# Fitting a minibinder to ribosomal protein bS6

The target was small ribosomal subunit protein bS6 from a Nitrospinota bacterium.

Target sequence: MPKYECVYIVEPEKTEDQVVQITNDLKAFVEKEGGTVEHIEQWGKKKNAYTIGKSRYGYYTLMHYTVTGPTVAKIERNLNLNESVLKFITVNHNPQTLLRPSSEVPSTYGNKEGGGGRY

Starting design, 78 residues: GKRKYKYAYLIEAFLKSEDPENDLTIVDLGRGYTKKEMKEDAKEALEHMKELAEEEKEEYGYDSLEIRVELFEKPDEN

Here is the predicted structure of the unmutated complex.
Amino acid sequence: MPKYECVYIVEPEKTEDQVVQITNDLKAFVEKEGGTVEHIEQWGKKKNAYTIGKSRYGYYTLMHYTVTGPTVAKIERNLNLNESVLKFITVNHNPQTLLRPSSEVPSTYGNKEGGGGRY
Amino acid sequence: GKRKYKYAYLIEAFLKSEDPENDLTIVDLGRGYTKKEMKEDAKEALEHMKELAEEEKEEYGYDSLEIRVELFEKPDEN
């Protein structure tokens, strides 16, 4: 049964207790659909690179779950219908295939076209 | 679902200060349906993040800035 990573963003007007409740409700939905939630990380409040709707900030949560492929669509529909969820992504979680390939780490502090001290 | 994105990116800018309570993280989450689309979008998003994070660092006086990029590809199981 495949494993997935989901990162979702909750609007900043929610309290931390409400964010936890949203996470627990999503976990319950996954389990109701026959899946297993393997891991949850509350990343906390972060600034969005772009305003999402009216929101400059959001609460970011990572969830790993194991479900069948068709169940992913149900989970994503659940997130789309939740008015408190600003945005999400779901990707396959496969530690042997894709997780931080070294070639994607840019040299962001070195001499990129201007020399040091410009960061 | 009917619409399956095969690619995604996560770009994070970490702005650190002497007091960790003042640290800031800026995040960009993106989706891509083709490899070319994701590559182009992630490159533009990274350049935008560099500008945004540098302005934030100057405006609020952060001590350091680190930008991290993660790209995701879903293996085709068929």

The binder's second strand paired with the target's backbone at K47 and A49. Binder L29 lay against target V7, I9 and I89, binder L10 met target W43, and the third strand reached toward the target's tail. All structures and outcomes were computed by structure prediction rather than measured. Each design was compared with the reference, the best design up to that point.

## 1. L10M, F72G and N78Q

These edits were predicted to boost binding. In the first strand, methionine kept leucine's contact with target W43. Glycine in the third strand gave up most of phenylalanine's contact with target V91, while the terminal glutamine grazed target Y4, G69 and P70. The binder settled differently, and no single contact explained the gain. This design became the reference.

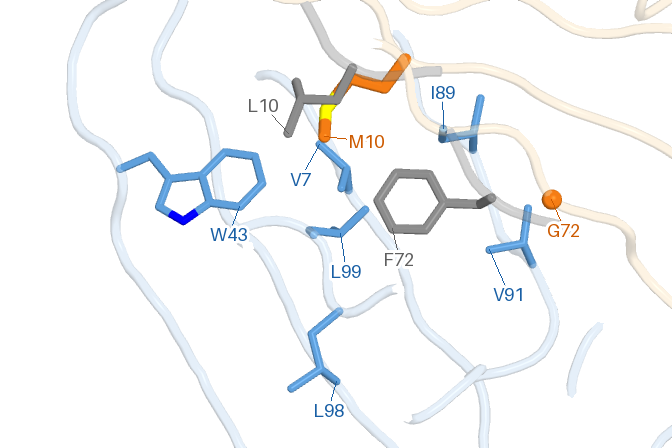
L10M and F72G near target W43 and V91, with old side chains gray, new ones orange and target residues blue. The close-ups each come from a single predicted structure, whose polar contacts are dashed; only those that persist from model to model count as bonds in the text.

## 2. R31P and K74R

Predicted binding was sharply reduced. R31, in the second strand, had hydrogen-bonded to the backbone of target F88, whereas proline only brushed target K87. Loop residue 74 kept its salt bridge to target E76 but left target T90. Proline, which cannot donate hydrogen bonds and suits strands poorly, was the likelier cause.

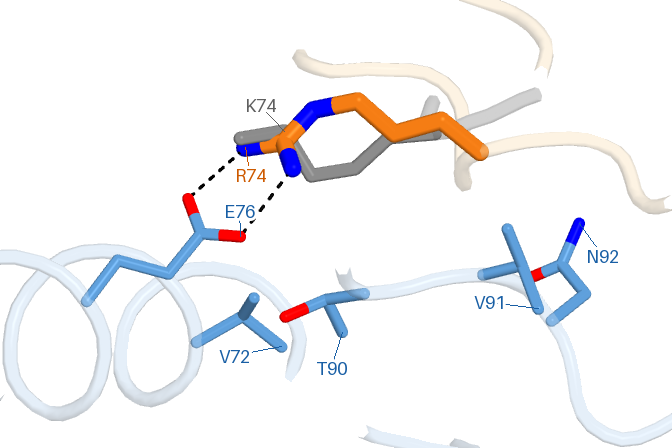
K74R beside target E76 and T90.

## 3. E12W, K50Y and E73Q

This design came out behind in the prediction. Tryptophan reached target W43 and P101, which glutamate had not engaged. Helix position 50 stayed off the interface, and residue 73 kept its backbone pairing with target N92. The binder moved, perhaps to accommodate the large ring, but the contacts did not explain the loss.

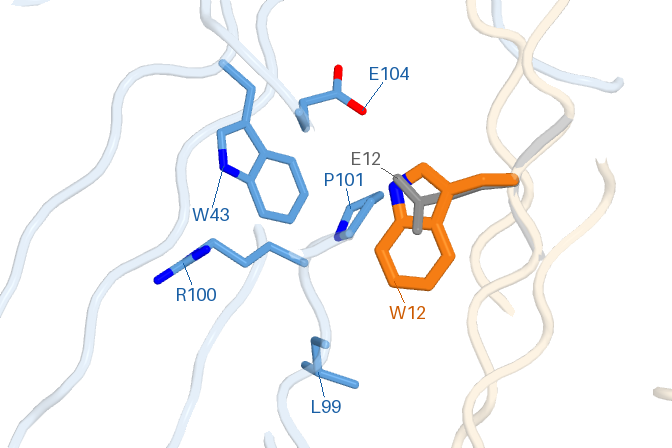
E12W near target W43 and P101, with the old binder laid onto the new pose.

## 4. A8N and E70K

Together these were expected to hurt badly. Asparagine in the first strand kept alanine's contact with target I89 and added a hydrogen bond to the backbone of target T90. Lysine lay along target T97, L98 and L99, which glutamate had only skimmed, and bonded to that leucine 98 backbone. Crowding a polar group against a hydrophobic side chain may have outweighed the new bonds.

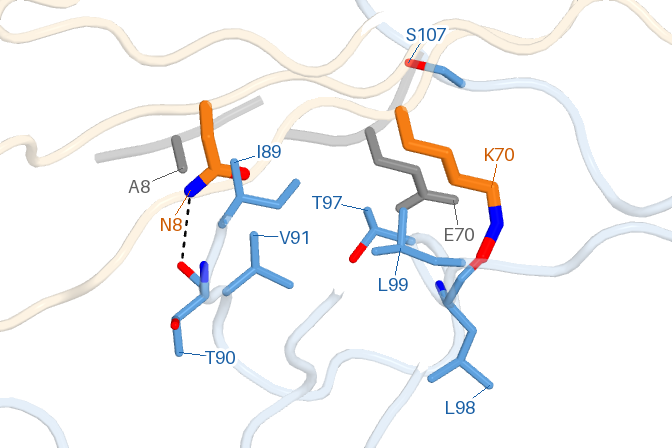
A8N and E70K near target I89, T90, L98 and L99.

## 5. V27I and L29M

Predicted binding was essentially unchanged. Isoleucine preserved valine's backbone pairing and its contacts with target K46 and Y60, and extended to target W43. Methionine stayed against target V7, I9 and I89, trading target Y60 for K87 and F88. Both strand positions appeared to accept similar hydrophobic residues.

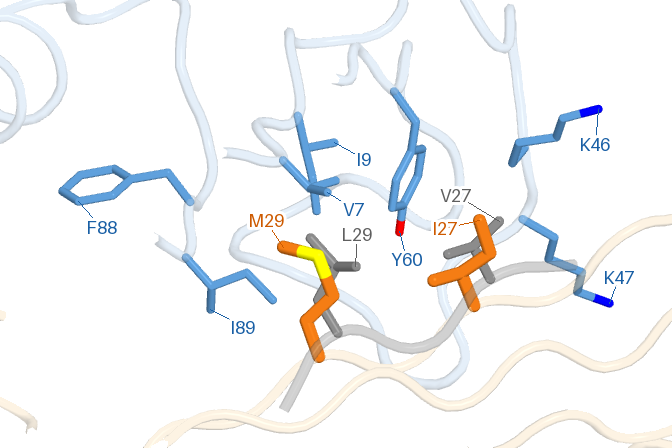
V27I and L29M among target V7, I9, K46, Y60 and I89.

## 6. V27I, K39L and K74R

This combination came out level in the prediction. Isoleucine again reached target W43, helix position 39 stayed clear of the target, and arginine retained the salt bridge to target E76. Tolerance of K74R here pointed further toward R31P as the liability in design 2.

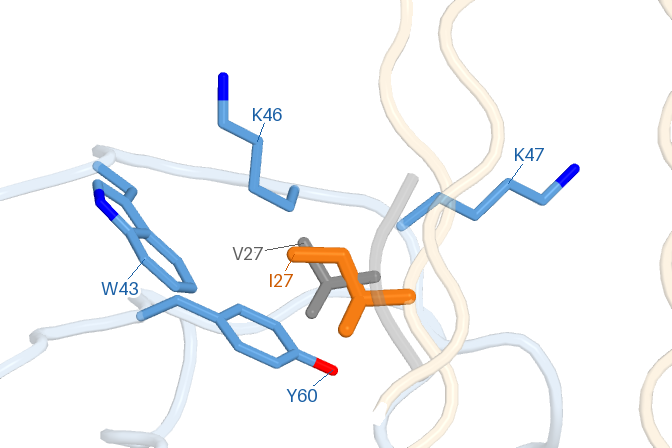
V27I beside target W43, K46 and Y60.

## 7. V27E, K50I and E70F

These edits were predicted to diminish binding. Glutamate kept valine's contacts but placed a charge against target Y60, with no salt bridge to nearby target K46, a plausible cost. Phenylalanine turned glancing contacts into closer ones with target T97 and L98 and also met target R100. Position 50 remained uninvolved.

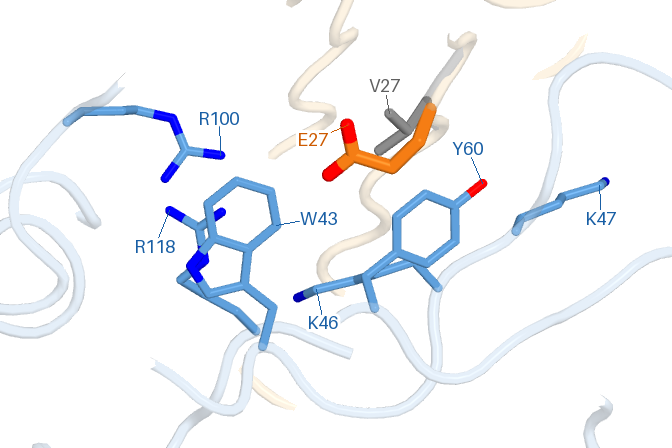
V27E near target K46 and Y60, with the old binder laid onto the new pose.

## 8. K74H and Q78L

The pair was expected neither to help nor to hurt. Histidine replaced the salt bridge to target E76 with a hydrogen bond and stayed against target T90. Leucine sat more firmly on target G69 and P70 than glutamine had. A full positive charge at 74 seemed dispensable.

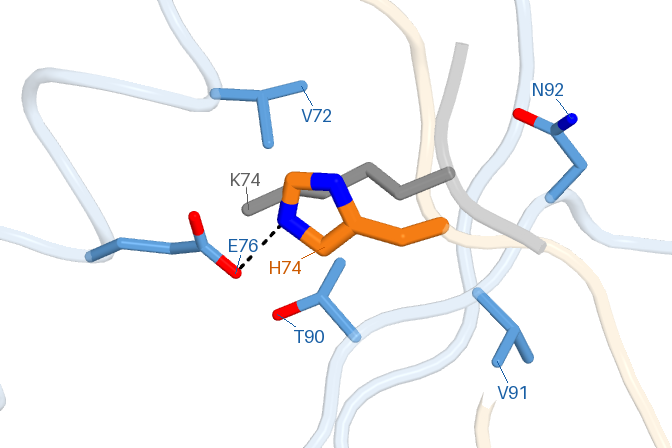
K74H beside target E76 and T90.

## 9. M10I and L29K

This design came out far behind in the prediction, and could not be placed reliably on the target. M10 had rested on target W43, and L29 on target V7, I9, Y60 and I89. Burying lysine's charge in that hydrophobic patch was the probable problem, although branched isoleucine at 10 may have contributed.

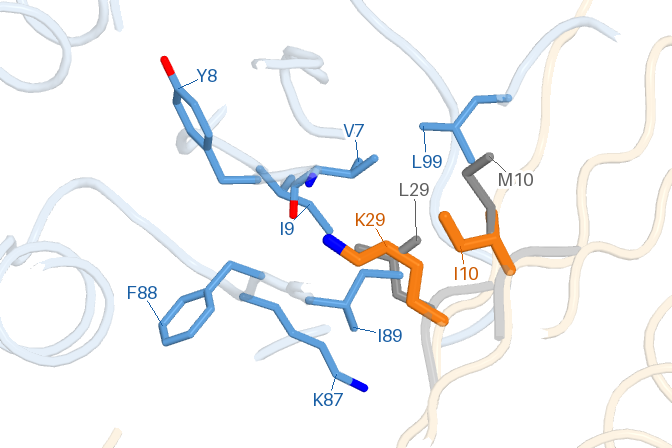
M10I and L29K near target V7, I9 and I89, with the variant laid onto the earlier design's pose.

## 10. L29M, D63L and E77N

Predicted binding stayed about the same. Methionine again covered target V7, I9 and I89, consistent with a need for hydrophobic character at 29. Leucine in the third strand lost aspartate's faint contact with target E113, while asparagine brought loop position 77 against target G69 and P70.

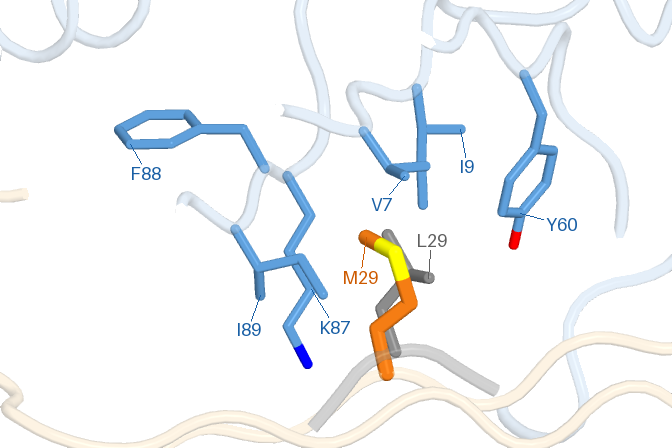
L29M against target V7, I9 and I89.

## 11. D63S and E73Q

These edits left predicted binding much as it was. Serine shed the marginal contact with target E113. Glutamine kept the pairing with target N92, a backbone interaction that needs no particular side chain.

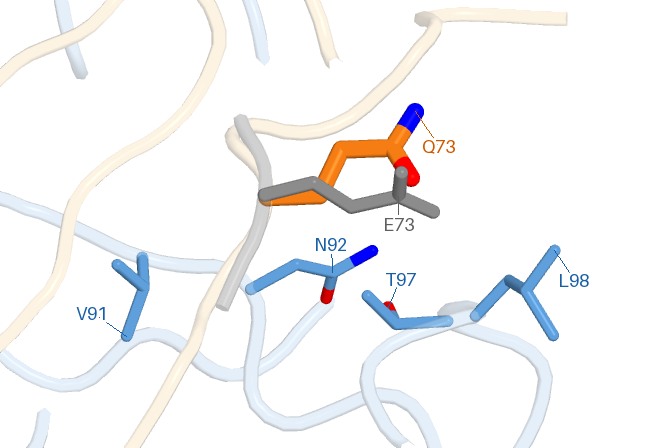
E73Q beside target V91 and N92.

## 12. G30D, R31F and E73Q

This set was expected to hurt. Where glycine had grazed target I89, aspartate formed a salt bridge with target K87. Phenylalanine, however, lost arginine's hydrogen bond to target F88, and binder Y5 and A8 came away from target E76 and I89, respectively. Residue 73 kept its pairing and had been tolerated in design 11, suggesting that the cost lay at 30 or 31.

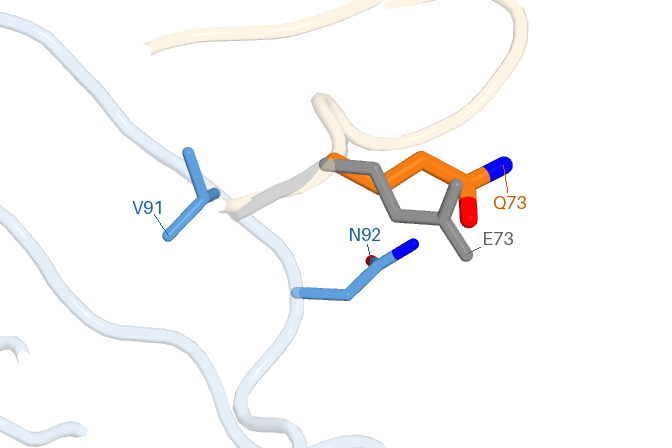
E73Q near target V91 and N92.

## 13. T25E and R68S

The design came out even with the reference in the prediction. Glutamate kept threonine's strand pairing with target K47 and added salt bridges to target K46 and R100. Serine dropped arginine's light contacts with target R100 and P101. Exposed salt bridges often gain little because water competes for the charges, which may have applied here.

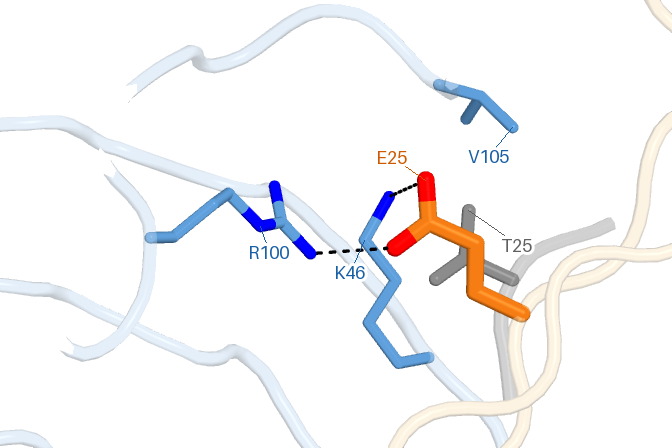
T25E near target K46 and R100.

## 14. E70R and P75N

Predicted binding was improved. Arginine made no lasting contact where glutamate had skimmed the target's tail. P75 had leaned on target Y4 and N92, and asparagine now hydrogen-bonded to both through backbone atoms. As the binder shifted, its D76 met target G69 and V72. Replacing proline frees a backbone NH and may have let the loop seat better, though neither edit was tested alone. This design became the reference.

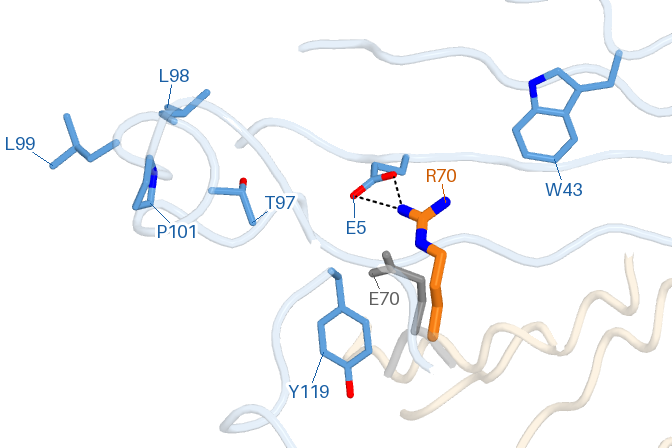
E70R near target T97, L98, L99 and P101.

## 15. Y9K, V69D and N75K

These edits were predicted to diminish binding severely, leaving no trustworthy placement of the binder. Y9 had only grazed target I89 and V69 had made no stable contact, so charges at these strand positions may have disturbed the binder's own fold. The third edit also altered the loop residue bonded to target Y4 and N92.

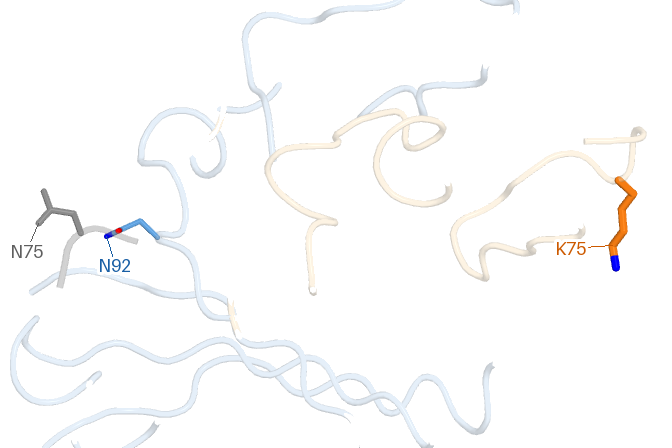
N75K near target N92, with the variant laid onto the earlier design's pose.

## 16. V27I and K74L

Predicted binding was effectively unchanged. Isoleucine once more added contact with target W43. Leucine exchanged the salt bridge to target E76 for contacts with target Y4 and V91 while keeping target T90, so nonpolar contact apparently could substitute for the charge.

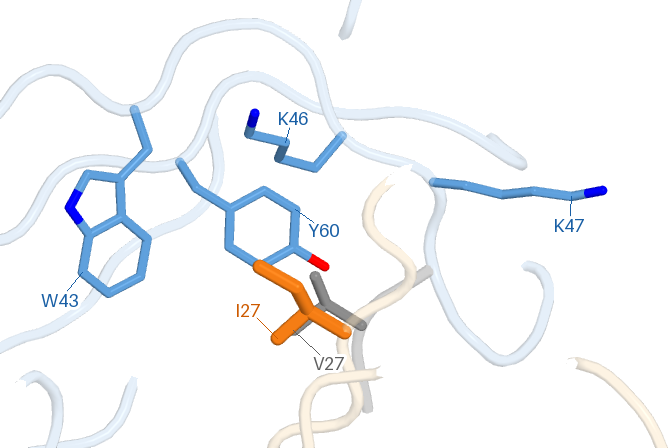
V27I among target W43, K46, K47 and Y60.

## What the target asked of a binder

Design 14 was the best overall, carrying L10M, F72G, N78Q, E70R and P75N. It came out far ahead of the start in the prediction, with a confidently modelled interface.

Final sequence: GKRKYKYAYMIEAFLKSEDPENDLTIVDLGRGYTKKEMKEDAKEALEHMKELAEEEKEEYGYDSLEIRVRLGEKNDEQ

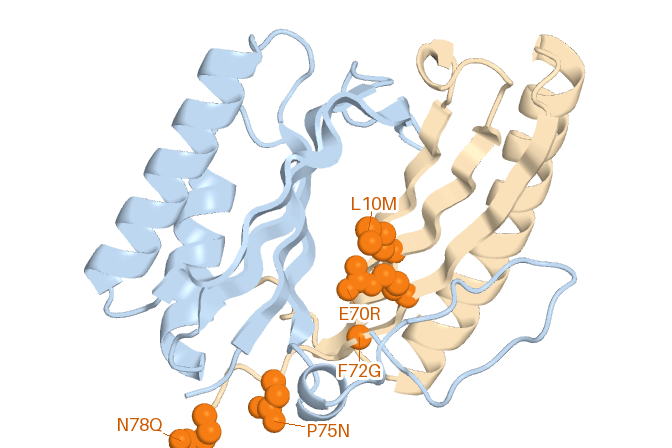
The final complex, with the target pale blue, the binder pale orange and the changed side chains as orange spheres.

The predictions favored a binder strand paired with target K47 and A49, carrying valine or isoleucine at 27 and leucine or methionine at 29 for the patch around target V7, I9 and I89. They also favored keeping methionine at 10 against target W43, arginine at 31 bonded to target F88, and a loop whose residues 73 and 75 made backbone bonds to target N92. Position 74 accepted charged, polar or hydrophobic side chains.

With the caution that edits always came in groups, the predictions argued against charges at 27 and 29, against proline or phenylalanine at 31, and against charging the hydrophobic strand positions 9 and 69. Extra contacts alone did not ensure better predicted binding.